User: The target is peptide deformylase from Endomicrobiia.

Target sequence: MAKLKIKKYGDPALRKRAEAVSEINEIIKELASDMLETMYSASGVGLAAPQVGILLRFCVIDVDPNKKSPIVMINPEIISGENKITAEEGCLSFPGFYGNVNRFENIIAGYTDLNGNRQEIKAQNFLAKALQHEIDHLDAKLFIDYLPDWKRESIEKKIKRKKKAGDW

Starting minibinder: MRKRKLFIRLPAKSGREIDHIVDAFIEGDNLVAIARDKADPSKSYSDRILIFSEEELQRELRDFAINVIRELMKVEYNDNQ

Co-folded model of the target and the binder:
Amino acid sequence: MAKLKIKKYGDPALRKRAEAVSEINEIIKELASDMLETMYSASGVGLAAPQVGILLRFCVIDVDPNKKSPIVMINPEIISGENKITAEEGCLSFPGFYGNVNRFENIIAGYTDLNGNRQEIKAQNFLAKALQHEIDHLDAKLFIDYLPDWKRESIEKKIKRKKKAGDW
Amino acid sequence: MRKRKLFIRLPAKSGREIDHIVDAFIEGDNLVAIARDKADPSKSYSDRILIFSEEELQRELRDFAINVIRELMKVEYNDNQ
Repeated sequence: MAKLKIKKYGDPALRKRAEAVSEINEIIKELASDMLETMYSASGVGLAAPQVGILLRFCVIDVDPNKKSPIVMINPEIISGENKITAEEGCLSFPGFYGNVNRFENIIAGYTDLNGNRQEIKAQNFLAKALQHEIDHLDAKLFIDYLPDWKRESIEKKIKRKKKAGDW
Repeated sequence: MRKRKLFIRLPAKSGREIDHIVDAFIEGDNLVAIARDKADPSKSYSDRILIFSEEELQRELRDFAINVIRELMKVEYNDNQ
């Protein structure tokens, strides 16, 4: 079990589409364990494999405040969604930055679990937003892509400033 | 966590004058601000903004006020250019 390095905005991995997982083997199971540890160590509620430089359609989520409800999702997809709402989002790849993002309040998502079985989940509210956020990462979509131009540009300018100061 | 409550009256300008009440505080390195329309407090806008110094706080609050006009009022900002 190892803590992985989380890629920050500007890393090319965050803008590349992830490839489907074709086989669930011990490497994939070890990746699940490593990503959960990485997510928990960073106090995150979700982590997608591109965020650790691995271009596979793989993510982990745990929105339980007690961190007792991990979900490992392989080749996930949004089946349906309804009721768009706007709420604040952050991202482990954008530490210190936040934005108001419009997403489905209620979704049905499909995914393959670590045993290779296809599952469906009905998710609402925060869990629904977390799922949509993490699945977007697999398609190289970042939460800043939903923001008005003025907000996205402000974030990008401040990231450049942090890079010049050696803080990114 | 260090929090401070800031009370700021922000004039709005888009061909109208609109009073807003802003609750603002600093959480870590972020300015957290919520503006409510004084006449209709159910109309609100919030943002969380990374700040690098207290010198920038006045500028960030000014920019926040402009963005309240853009987002809550759905009007184009027409200030002197």

Reply: All the structures and binding effects discussed here are computed, not measured.

User: What does Asn30Tyr do in the binder's third strand?

Reply: It is predicted to be strongly deleterious. Like asparagine, tyrosine hydrogen-bonds to the backbone of target Gly96 and packs on Tyr98, and it also rests against Gly96. Elsewhere, binder Tyr45 gains a hydrogen bond, but binder Arg48 and Glu71 lose theirs to target Lys151 and Trp150. The bulky ring may shift the whole interface.

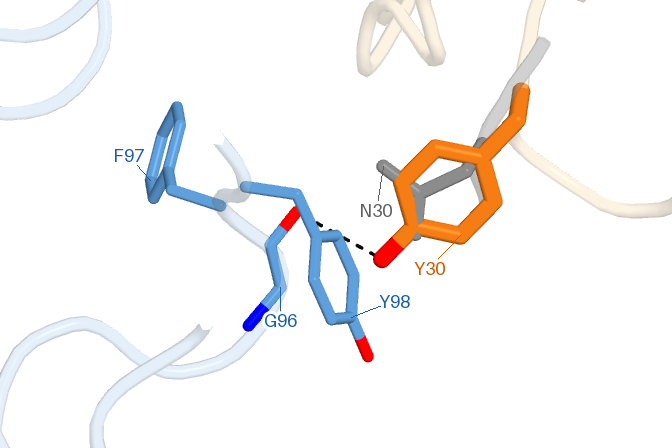
Asn30Tyr near target Gly96, Phe97 and Tyr98, with the old side chain gray, the new one orange and target residues blue. Throughout, dashed lines are the polar contacts of just the one model drawn; only those that persist from model to model count as bonds in the text.

User: What about Ile49Leu, in the fourth strand?

Reply: This is expected to help greatly, and it becomes the template for the next step. Isoleucine only grazes target Lys151 and Lys158, and leucine only grazes Ser154 and Lys158. The gains lie elsewhere: binder Tyr45 engages target Asn100 and binder Glu56 forms a salt bridge with Lys158, although binder Asn30 loses its hydrogen bond. Moving the side chain's branch point may let the strand settle better.

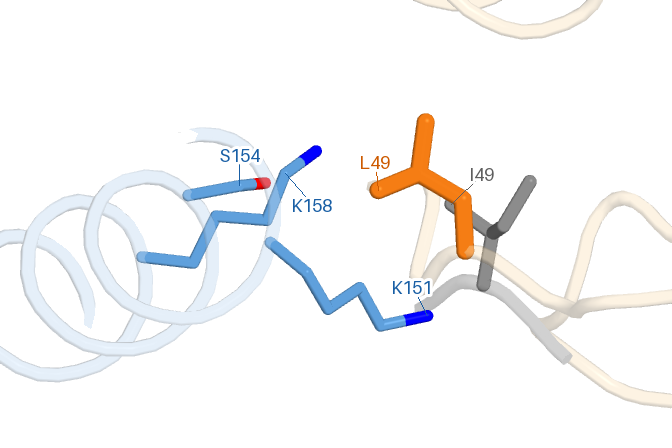
Ile49Leu near target Lys151, Ser154 and Lys158.

User: And Asn67Gln, in the binder's helix?

Reply: The prediction is strongly deleterious. Asparagine packs on target Trp150, whereas the glutamine variant has no reliable binding pose. The amide is the same, so the extra length may be the problem.

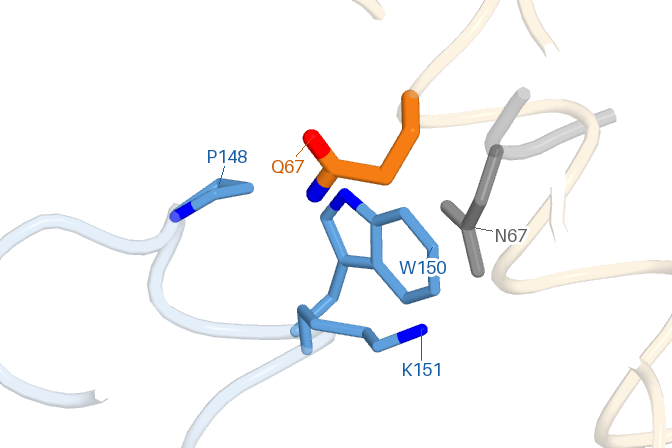
Asn67Gln, overlaid on the template's pose, near target Pro148, Trp150 and Lys151.

User: How does Arg48Trp fare in the fourth strand?

Reply: It is expected to hurt badly. Arginine forms a salt bridge with target Glu88, packs on Tyr98 and hydrogen-bonds through its backbone to Lys151. With tryptophan, the complex cannot be modelled with confidence, plausibly because a rigid, uncharged ring cannot pair with Glu88.

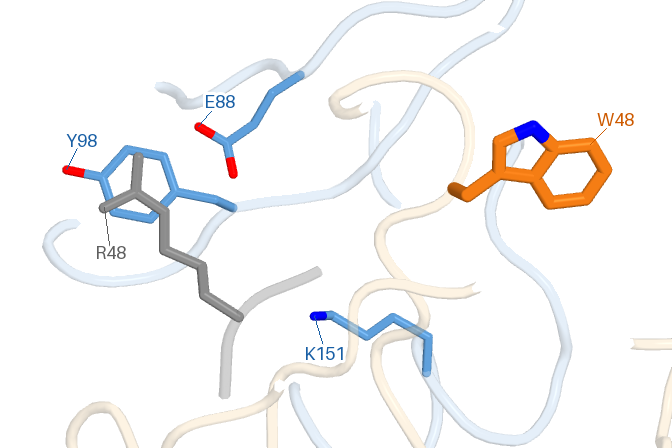
Arg48Trp, overlaid on the template's pose, near target Glu88, Tyr98 and Lys151.

User: What happens with Glu71Tyr in the helix?

Reply: A strongly deleterious effect is predicted. Glutamate lies against target Pro148 and Trp150 and hydrogen-bonds to the latter. Tyrosine yields no dependable pose, perhaps because its ring cannot reproduce that bond in the same space.

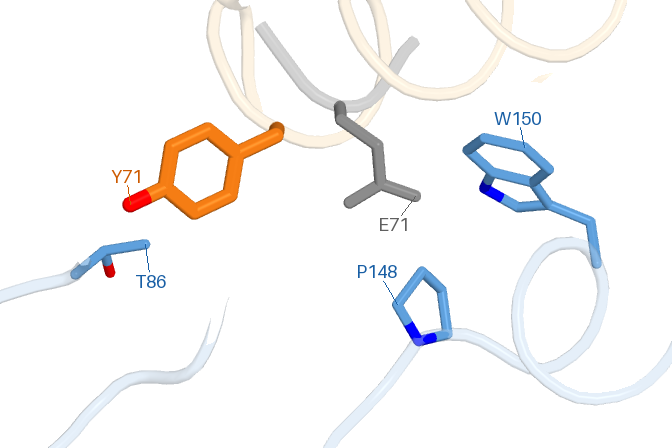
Glu71Tyr, overlaid on the template's pose, near target Thr86, Pro148 and Trp150.

User: And Glu56Lys, earlier in the helix?

Reply: Reversing this charge is expected to hurt considerably. Glutamate forms salt bridges with target Lys158 and Arg161. Lysine loses both and packs against Arg161, so attraction probably turns into repulsion.

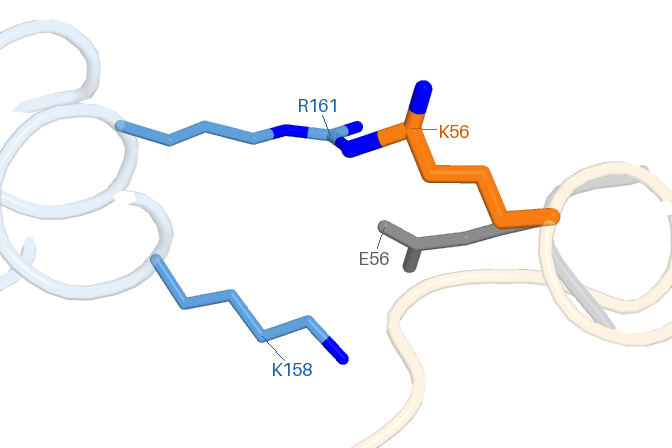
Glu56Lys near target Lys158 and Arg161.

User: What does Ile51Met do in the loop after the fourth strand?

Reply: It is predicted to be highly deleterious. Isoleucine only brushes target Lys158, and methionine makes no lasting contact. Binder Asn30 regains its hydrogen bond, but binder Glu56 loses its bridge to Lys158 and binder Phe64 leaves target Trp150. Isoleucine may therefore help hold other residues in place.

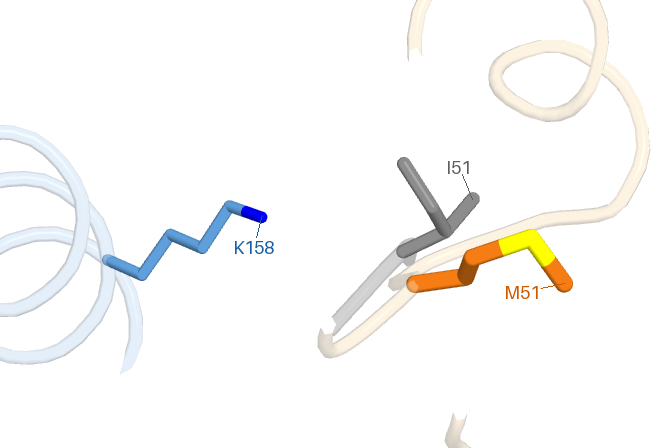
Ile51Met near target Lys158.

User: How about Ser46Tyr, in the fourth strand?

Reply: That substitution is expected to hurt severely. Serine hydrogen-bonds to target Asn100 through its backbone, and the variant finds no convincing pose. Tyrosine has the same backbone, so its bulk may prevent the close approach that bond needs.

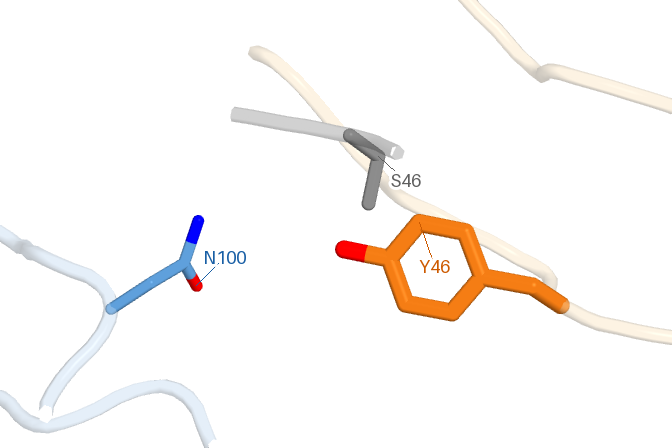
Ser46Tyr, overlaid on the template's pose, near target Asn100.

User: What about Leu49Phe, on the same strand?

Reply: Phenylalanine is predicted to be very deleterious. Leucine sits lightly against target Ser154 and Lys158, while the ring leaves the binding pose uncertain. Across the three residues tried, leucine's shape seems to matter more than hydrophobic bulk.

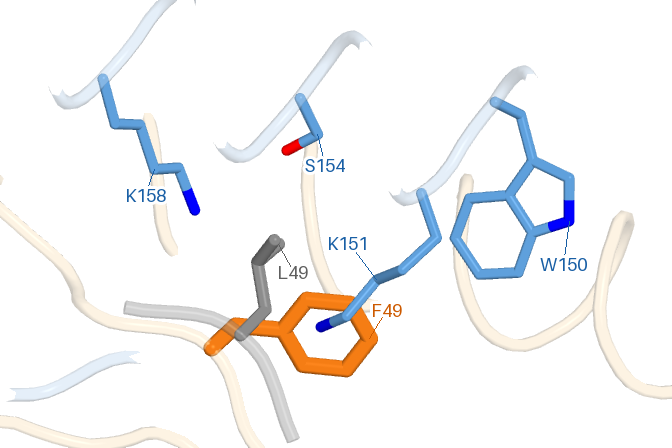
Leu49Phe near target Trp150, Lys151, Ser154 and Lys158.

User: And Asn67Val, in the helix?

Reply: It is expected to hurt a great deal. No trustworthy pose replaces the one with asparagine on target Trp150. Valine is short, so excess length cannot be the whole explanation at this position; shape or polarity may count too.

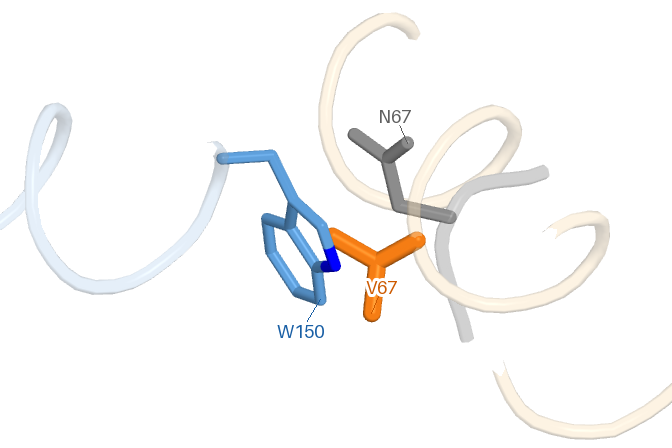
Asn67Val, overlaid on the template's pose, near target Trp150.

User: What does Asn30Gln do in the third strand?

Reply: It is predicted to be beneficial, and it joins Leu49 in the template. In the previous template, asparagine makes only glancing contact with target Gly96 and Tyr98. Glutamine restores the hydrogen bond to the Gly96 backbone and the packing on Tyr98. Its extra methylene probably supplies the reach without the bulk of tyrosine.

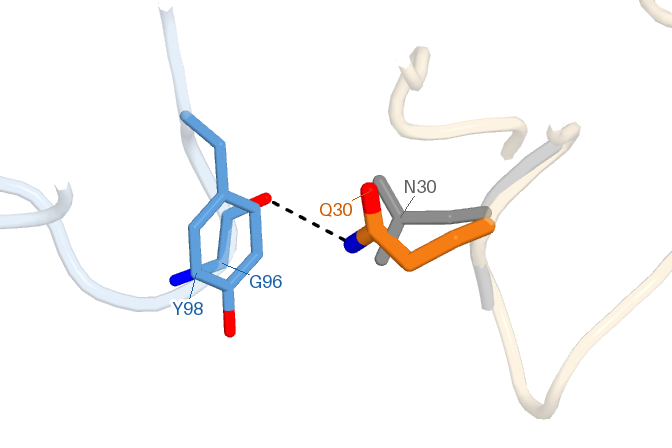
Asn30Gln near target Gly96 and Tyr98.

User: And Phe52Asp, in the loop before the helix?

Reply: The predicted effect is about neutral, so the template keeps phenylalanine. The ring packs on target Lys158, Arg161 and Lys162, whereas aspartate forms salt bridges with both lysines. Binder Leu50 gains packing on Lys158 and binder Arg59 no longer sits close to the like-charged Arg161, but binder Glu60 loses its bridge to Lys158. These changes appear to cancel, as such basic residues offer both greasy stems and charged tips.

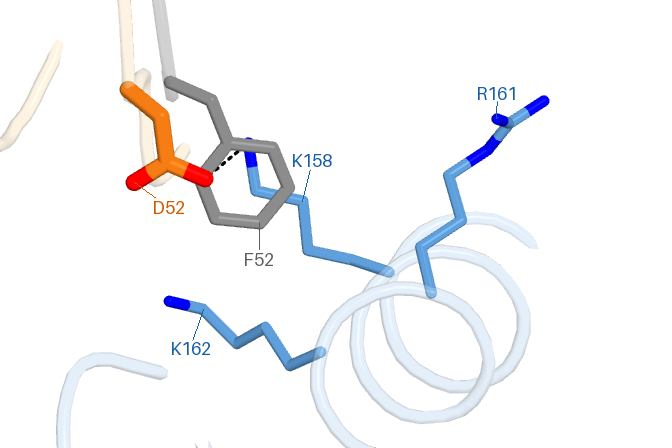
Phe52Asp near target Lys158, Arg161 and Lys162.

User: How does Asn67Met fare in the helix?

Reply: Methionine is expected to hurt heavily. Asparagine's packing on target Trp150 gives way to an unreliable pose. With glutamine and valine faring similarly, the site seems to need a compact amide, though the contacts do not show why.

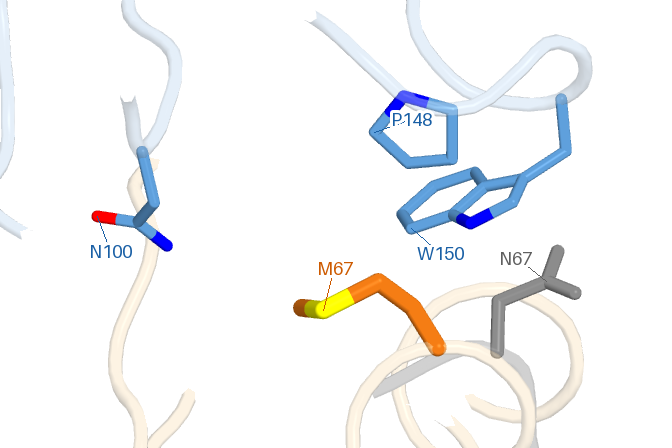
Asn67Met, overlaid on the template's pose, near target Asn100, Pro148 and Trp150.

User: What about Glu56Tyr, in the same helix?

Reply: This step is predicted to be strongly deleterious. Tyrosine cannot make glutamate's salt bridges to target Lys158 and Arg161, and no clear pose emerges. Both lysine and tyrosine remove the negative charge, which suggests that the charge is what matters.

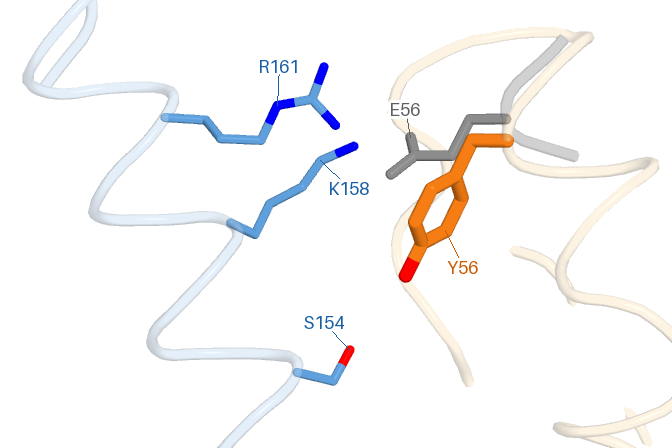
Glu56Tyr near target Ser154, Lys158 and Arg161.

User: And Tyr45Gln, in the fourth strand?

Reply: Expect it to hurt substantially. Tyrosine both packs on target Asn100 and hydrogen-bonds to it, while the glutamine variant cannot be placed with confidence. Glutamine can form hydrogen bonds too, so the ring's surface or reach may be what is missing.

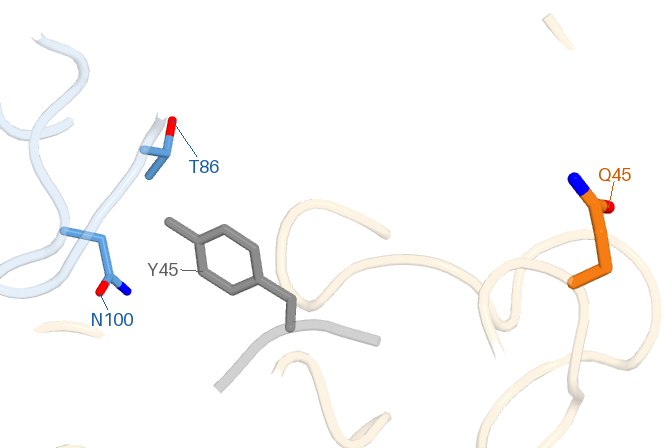
Tyr45Gln, overlaid on the template's pose, near target Thr86 and Asn100.

User: What does Gln30Val do in the third strand?

Reply: The change is predicted to be highly deleterious. Glutamine hydrogen-bonds to the backbone of target Gly96 and packs on Tyr98, whereas valine gives no credible pose. It lacks a polar group for that bond and is probably too short.

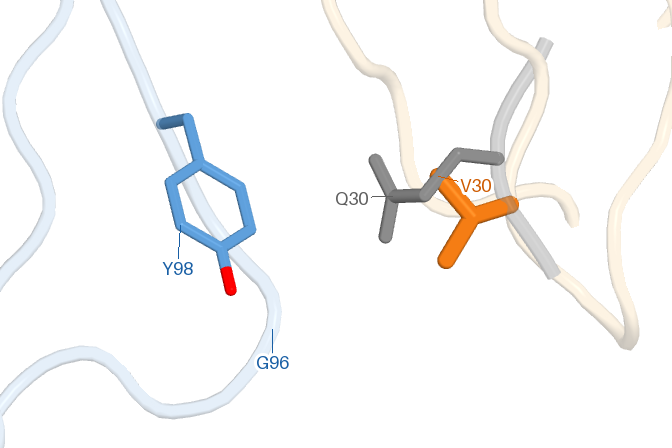
Gln30Val near target Gly96 and Tyr98.

User: Which design is best overall?

Reply: The template carrying Ile49Leu and Asn30Gln is predicted to be far better than the start, with a confidently modelled interface.

Final sequence: MRKRKLFIRLPAKSGREIDHIVDAFIEGDQLVAIARDKADPSKSYSDRLLIFSEEELQRELRDFAINVIRELMKVEYNDNQ

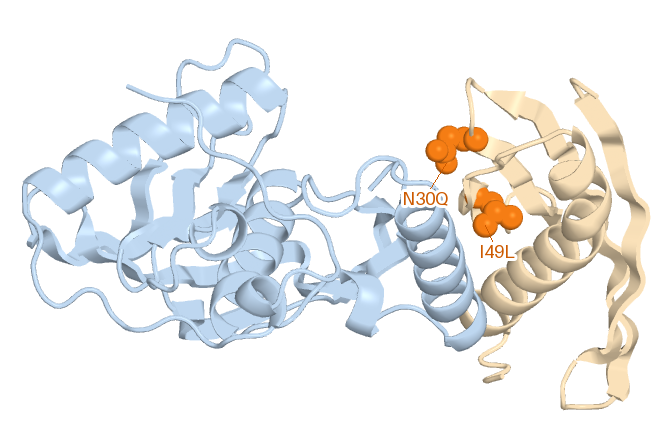
The final complex, with the target pale blue, the binder pale orange and the side chains that differ from the start as orange spheres.

User: What does this target want from a binder?

Reply: The predictions favor a closely fitted fourth strand. In the binder, that means an aromatic Tyr45 and a small Ser46 against target Asn100, a positive Arg48 for target Glu88, and leucine at 49. Binder Asp47 pairs with target Lys151 and binder Leu50 packs on target Phe97, though neither is varied here. At binder position 30, a long, slim amide best suits target Gly96 and Tyr98.

Along the binder's helix, the predictions favor a negative Glu56 facing target Lys158 and Arg161, accompanied by Glu60. Binder Phe64, the compact Asn67 and the hydrogen-bonding Glu71 gather around target Trp150. In the loop, position 52 accepts either a ring or an acid, while 51 prefers isoleucine to methionine.

The changes to avoid, by these predictions, are new aromatic rings at binder positions 30, 46, 48, 49, 56 and 71, valine at 30, loss of the ring at 45 or the charge at 56, and longer or nonpolar replacements for Asn67.